Engineer: The surface our nanobody covers is a run of β-strands and neighbouring loops on a cupin domain-containing protein from Paenibacillus.

The target is MSLACLNHLQPAVSGAGLEGTLFIAQDVNLYLSRLEKGQQLDYPQQEERRTHIYVVSGHVEVTCQDGNFQLGPGDAARIHKSCHLKLQATGNEDVSELVLADLS

The starting nanobody is QVQLVESGGGLVQAGGSLRLSCAASGRTSSIKAMGWFRQAPGKERESVAAISWSDGSTHYADSVKGRFTISRDNSKNTVYLQMNSLKPEDTAVYYCAAISVDDDDDEDLSFYWGQGTQVTVSS

A model of the two together, with the target as the first chain:
Amino acid sequence: MSLACLNHLQPAVSGAGLEGTLFIAQDVNLYLSRLEKGQQLDYPQQEERRTHIYVVSGHVEVTCQDGNFQLGPGDAARIHKSCHLKLQATGNEDVSELVLADLS
Amino acid sequence: QVQLVESGGGLVQAGGSLRLSCAASGRTSSIKAMGWFRQAPGKERESVAAISWSDGSTHYADSVKGRFTISRDNSKNTVYLQMNSLKPEDTAVYYCAAISVDDDDDEDLSFYWGQGTQVTVSS
Repeated sequence: MSLACLNHLQPAVSGAGLEGTLFIAQDVNLYLSRLEKGQQLDYPQQEERRTHIYVVSGHVEVTCQDGNFQLGPGDAARIHKSCHLKLQATGNEDVSELVLADLS
Repeated sequence: QVQLVESGGGLVQAGGSLRLSCAASGRTSSIKAMGWFRQAPGKERESVAAISWSDGSTHYADSVKGRFTISRDNSKNTVYLQMNSLKPEDTAVYYCAAISVDDDDDEDLSFYWGQGTQVTVSS
């Protein structure tokens, strides 16, 4: 259903200073997010969806119920299990930047 | 595979303008968004502008809003960045980027980078 893929992608926000939304109409929901040092955001992954995360710059820790892992520039993660994701900027950089894709 | 080739960088005085171009080739039917990032010496790469391939919606960093414009040419798989009112702080290597989701590789998001084009803004 192509019309149902025209989602307003809601930026996941935790704390202050987090912005960025890239609006994608079809089979992929994309978020561009900038996290200030120490900030985090929550992404409640829906069932039967997949989440891919790509870190453009900085350092991000991704946490879900099965554990956590660290991503640096150019690293990617694929999360195919339903979970409530937490993304936190963990480096010394003033800002970390990432892309999150929510896929069917 | 997607290949990205940037052009249009150079040396310009503050207050001037440049137009960057990025041509995409290869498996371009899977592209979902394209955009521009920049990296100044000693700093992290940061987003500048992005455009959705499906509906043309755009996004800009706060530092460039009102001065830079991203656009695309559907017939040429090309995106442009018009940079006006340039400041020395805009000096950086500018990288074109593309995000694709390959229908044949039904789980994978791929992020592609060009080789970069230098923009230098002198005061």

How do they meet?

Analyst: These structures and binding effects are all computed, not measured. With residues numbered sequentially along each chain, the binder's CDR3 places I99, V101, L109 and F111 against a largely nonpolar patch including target V28, L30, Y54, V99, A101 and L103. Binder D108 forms a salt bridge with target R78, while framework F37 and W113 rest on target V56.

Engineer: With that as the baseline, what does L109Q+F111Y do?

Analyst: The modelled interaction gets far weaker, and no reliable pose emerges. In the baseline, L109 lies against target H52 and A101, and F111 against target Y54 and V99. Both replacements add polar groups that may be costly to bury.

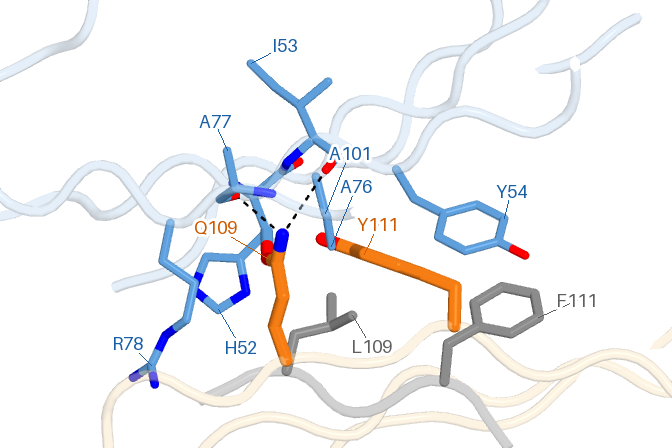
L109Q+F111Y near target H52, Y54 and A101, with old side chains gray, new ones orange and target residues blue. Here and below, any dashes link polar atoms that lie close in one sampled model; the text counts only contacts that most of the models share.

Engineer: What about S52P+S54I in CDR2?

Analyst: Predicted strength stays about level. The serines sat by target I24 and Q26; in a shifted pose, P52 meets target A12 and V13, and I54 meets V13 and G15. The new contacts bring no evident advantage.

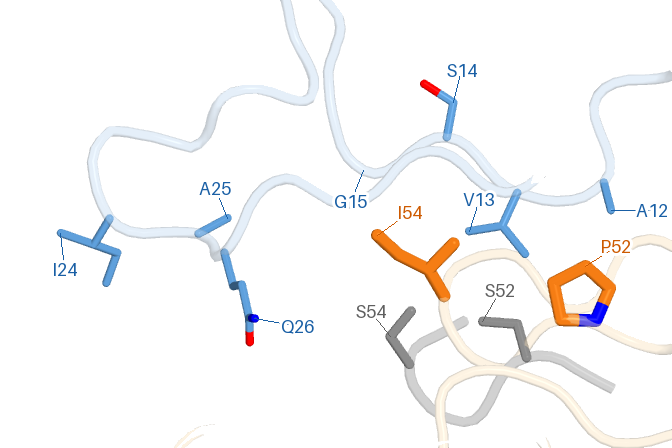
S52P+S54I with target A12, V13, G15, I24 and Q26.

Engineer: And A33L+H59N?

Analyst: That weakens the modelled interaction. In CDR1, A33 only grazed target L30, whereas L33 reaches V13 and L22. CDR2's N59 also settles against target L22. But the binder moves and its F37 leaves target V56, so the new packing may come at the framework's expense.

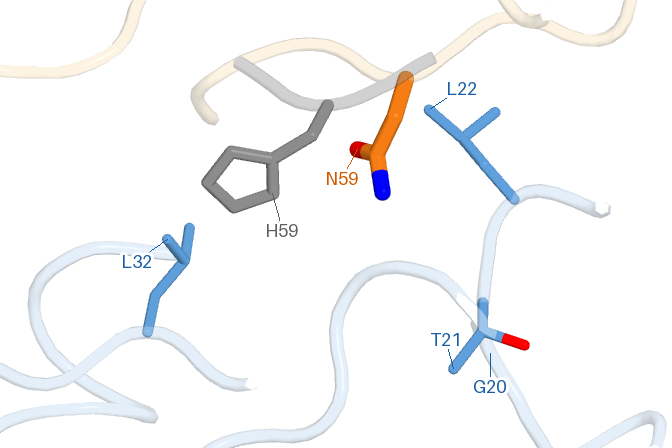
H59N beside target T21, L22 and L32.

Engineer: How does E107F+F111L fare?

Analyst: The computed interaction is essentially unchanged. CDR3's E107 hardly reached the target, while F107 lies against target R50 and L103. L111 keeps phenylalanine's partners, target Y54 and V99, suggesting that a sizeable aliphatic group can serve there, though opposing effects could cancel.

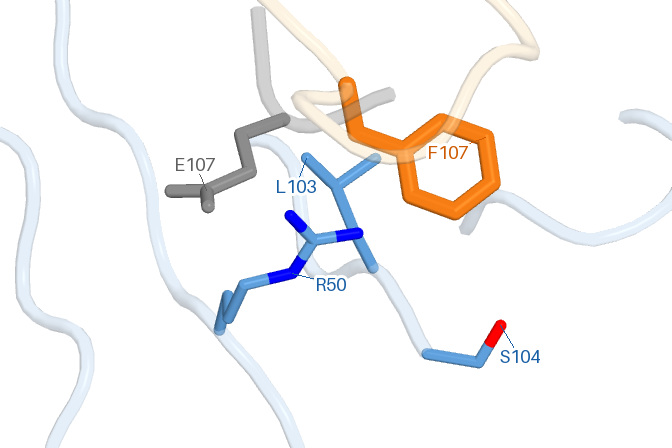
E107F with target R50, L103 and S104.

Engineer: What happens with V101I+E107R?

Analyst: The modelled interaction gets stronger, and this becomes the baseline. R107 forms a salt bridge with target D27 and leans against target R50 despite their like charges. I101 keeps target L103 but loses V28. As the pose shifts, binder K32 and S54 reach target F23, and binder S52 hydrogen-bonds to target L22's backbone. The salt bridge is a plausible contributor, but neither replacement is isolated.

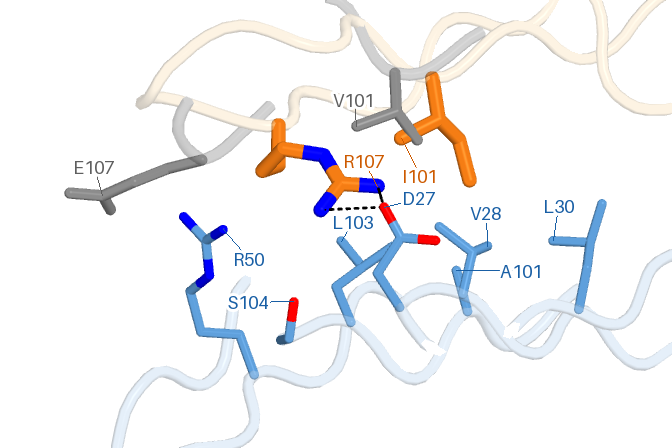
V101I+E107R among target D27, V28, R50 and L103.

Engineer: On that baseline, what comes of S57I+F111Y?

Analyst: A weaker modelled interaction. Binder position 57 goes from no stable contact to merely brushing target L22. F111 now touches target V56 as well as Y54 and V99, but tyrosine gives up V56. The binder's new contacts with target F23 and the L22 backbone also disappear.

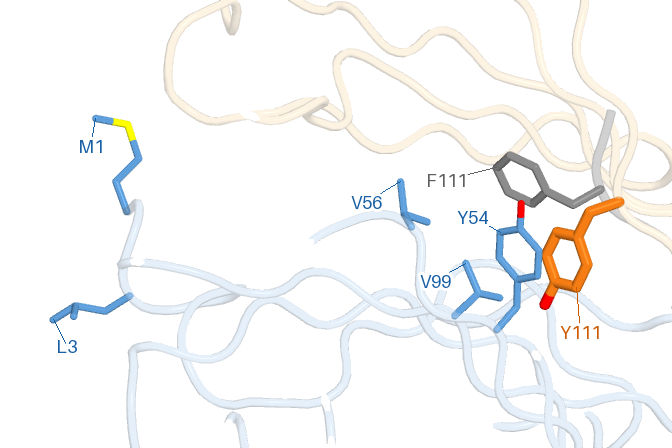
F111Y beside target Y54, V56 and V99.

Engineer: And G35T+D108E?

Analyst: Predicted binding is much weaker, with no dependable pose. D108 paired with target R78, and glutamate keeps the charge but lengthens the reach. G35 had no stable target contact, though threonine could crowd the nanobody's own structure. Either might be responsible.

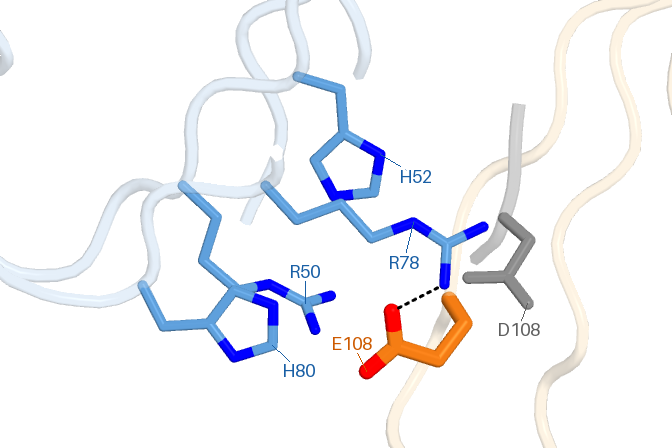
D108E near target R50, H52 and R78.

Engineer: What does A33I+M34Y do in CDR1?

Analyst: The interaction weakens in the model. I33 reaches target V13 and L22 where alanine made only glancing contacts, and position 34 stays off the target. Binder S52 and H59 lose their hydrogen bonds to the target backbone at L22 and T21. As with leucine, bulk at 33 may displace the binder.

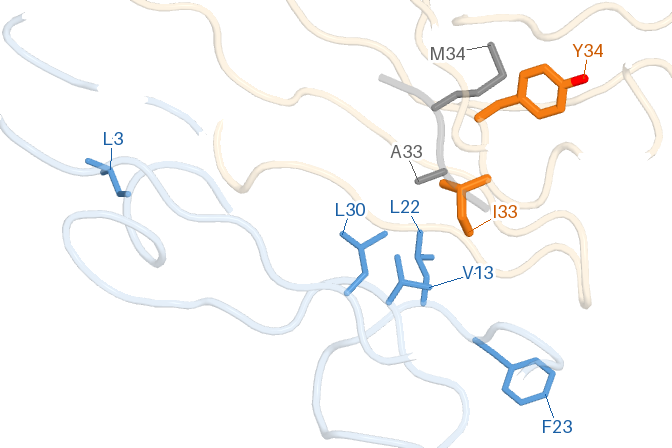
A33I+M34Y with target V13, L22, F23 and L30.

Engineer: How about S52F+R107Y?

Analyst: The modelled interaction gets weaker. F52 trades serine's hydrogen bond to target L22 for packing against L30. Y107 hydrogen-bonds to target Q26 and still touches R50, but cannot make the salt bridge to D27. The aromatic contacts apparently do not repay those losses.

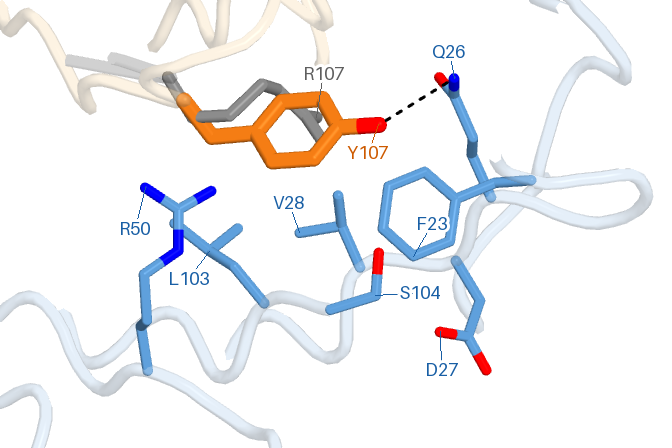
R107Y with target Q26, D27 and R50.

Engineer: What follows from S54R+F111Y?

Analyst: Computed binding is weaker than the baseline's. Binder S54 rested on target F23, whereas arginine only skims A25 and Q26. Y111 again lacks the target V56 contact. Its hydroxyl may suit this nonpolar spot poorly, although it never appears without another replacement.

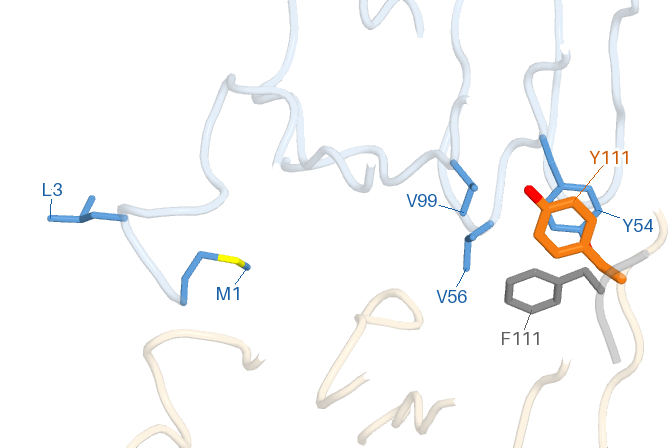
F111Y with target L3, Y54, V56 and V99.

Engineer: And A33K+S52Y?

Analyst: The predicted interaction weakens sharply, leaving no trustworthy pose. Lysine brings length and charge to a position beside target L22 and L30, while tyrosine replaces the small serine that bonded to L22's backbone. Crowding is a reasonable guess.

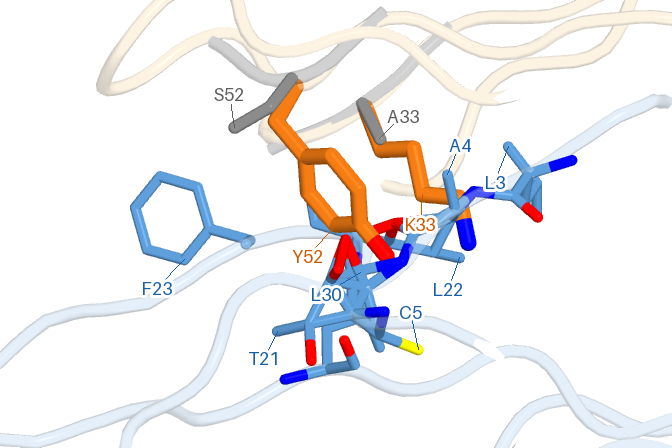
A33K+S52Y, laid onto the baseline pose, near target L22, F23 and L30.

Engineer: Where does S54T+F111G leave things?

Analyst: With a far weaker modelled interaction and no settled pose. Threonine is a modest change beside target F23, but glycine removes the whole side chain that covered target Y54, V56 and V99. That loss seems the likelier cause.

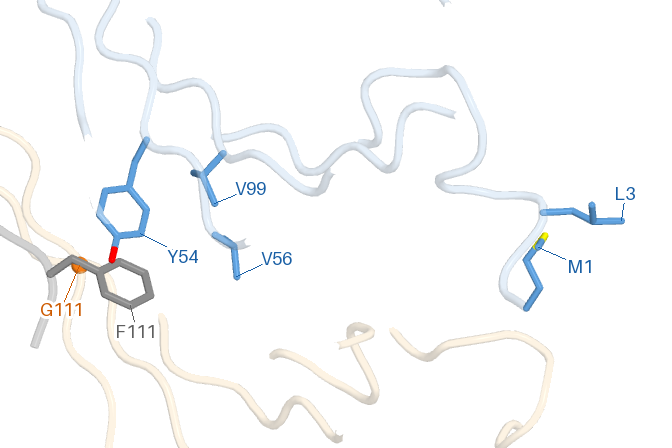
F111G near target Y54, V56 and V99.

Engineer: What about I99L+F111T?

Analyst: Modelled binding comes out weaker. Binder L99 keeps target V99 but loses L30, and T111 retains only target Y54. The contacts with target F23 go too. Threonine is probably too short to span the patch that phenylalanine covers.

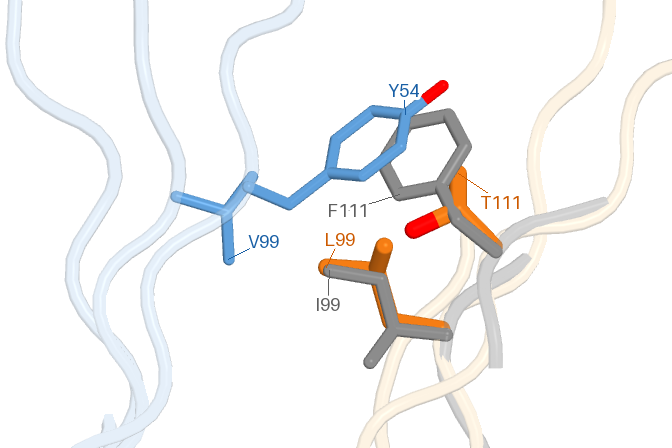
I99L+F111T by target Y54 and V99, with the old binder laid onto the new pose.

Engineer: And I99A+D106N?

Analyst: This strengthens the modelled interaction and becomes the baseline. A99 only brushes target L30, where isoleucine packed against L30 and V99. N106 keeps aspartate's backbone hydrogen bond to target R50, and binder L109 regains target A101. The smaller side chain might let CDR3 settle, or losing a charge might help this acidic loop, but the contacts do not clearly explain the gain.

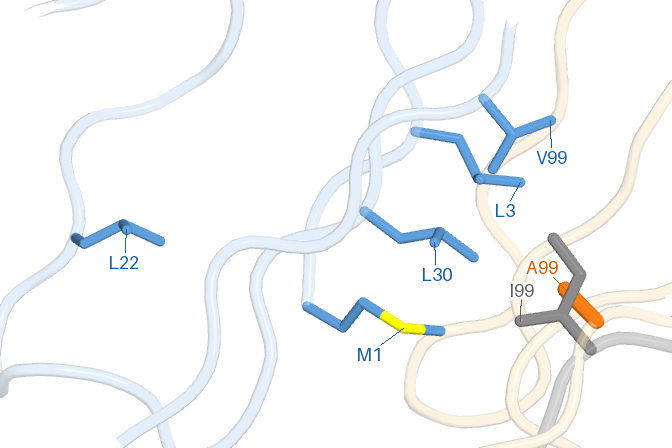
I99A with target L22, L30 and V99.

Engineer: From there, what does S52T+I101W do?

Analyst: It makes the predicted interaction far weaker. Binder S52 has no stable contact in this baseline, and threonine reaches target F23. W101 touches target V28 and L103, as I101 now does, but binder L109 loses its packing on target H52 and A101. The large ring may push the loop out of place.

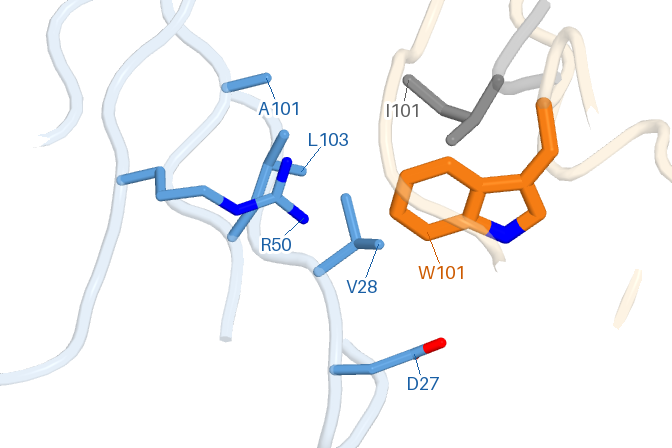
I101W among target V28, R50, A101 and L103.

Engineer: How does A50R+D108T compare?

Analyst: It is much weaker in the model, without a credible pose. Threonine cannot keep D108's salt bridge to target R78 and may disturb its packing against target H52. Arginine also adds a long, charged side chain at CDR2 position 50, where alanine had no stable target contact.

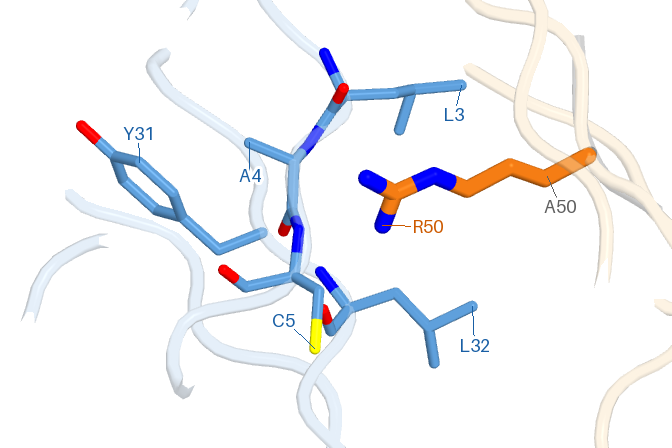
A50R, laid onto the baseline pose, near target L3, C5 and L32.

Engineer: And A50N+D55E?

Analyst: The modelled interaction gets far weaker, and the pose is unresolved. Neither original CDR2 residue holds a stable target contact, so lost contacts offer no explanation. Since arginine also accompanies a large drop, binder position 50 may need to stay small or nonpolar.

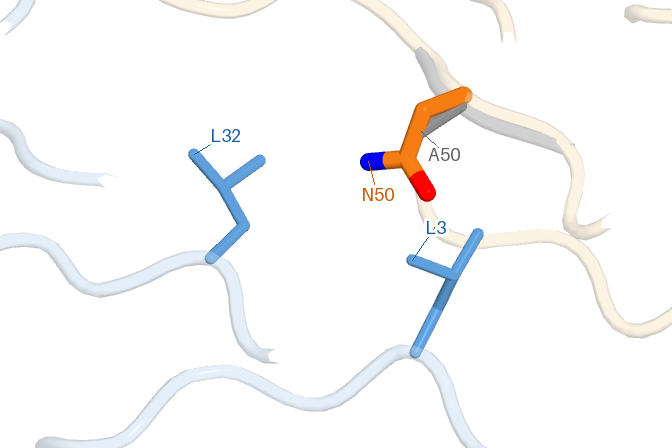
A50N, laid onto the baseline pose, near target L3 and L32.

Engineer: Which design is best overall?

Analyst: The one carrying I99A+V101I+D106N+E107R. Its predicted interaction is far stronger than the starting design's, although confidence in the interface is only moderate.

Its sequence is QVQLVESGGGLVQAGGSLRLSCAASGRTSSIKAMGWFRQAPGKERESVAAISWSDGSTHYADSVKGRFTISRDNSKNTVYLQMNSLKPEDTAVYYCAAASIDDDDNRDLSFYWGQGTQVTVSS

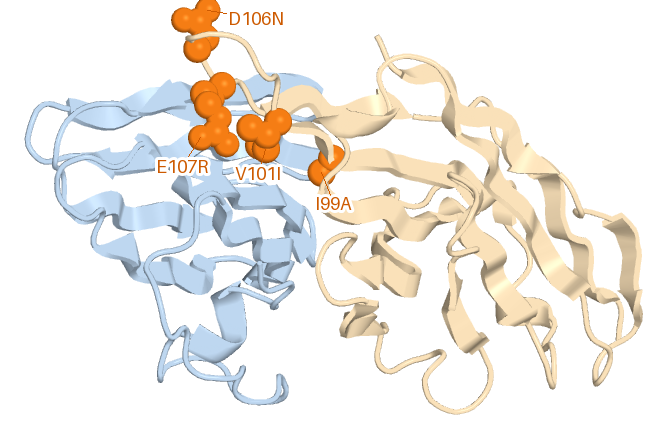
The whole final complex, with the target pale blue, the binder pale orange and side chains that differ from the start as orange spheres.

Engineer: So what does this target want from a binder?

Analyst: The predictions favor a CDR3 with well-sized hydrophobic side chains: I101 against target V28 and L103, L109 against H52 and A101, and F111 across Y54, V56 and V99. Leucine appears tolerable at 111, and binder position 99 can be small. Around these, they favor R107 paired with target D27, D108 paired with target R78, and neutral N106, whose backbone bonds to target R50. The framework completes the interface, with F37 and W113 on target V56, and hydrogen bonds from R45, S47 and W113 to target S57, E97 and Y54, respectively.

The predictions disfavor designs with bulk at binder position 33, larger polar residues at 50, aromatics at 52, tryptophan at 101, replacements of D108, or tyrosine or small residues at 111. Because every replacement comes paired with another, these preferences remain inferences.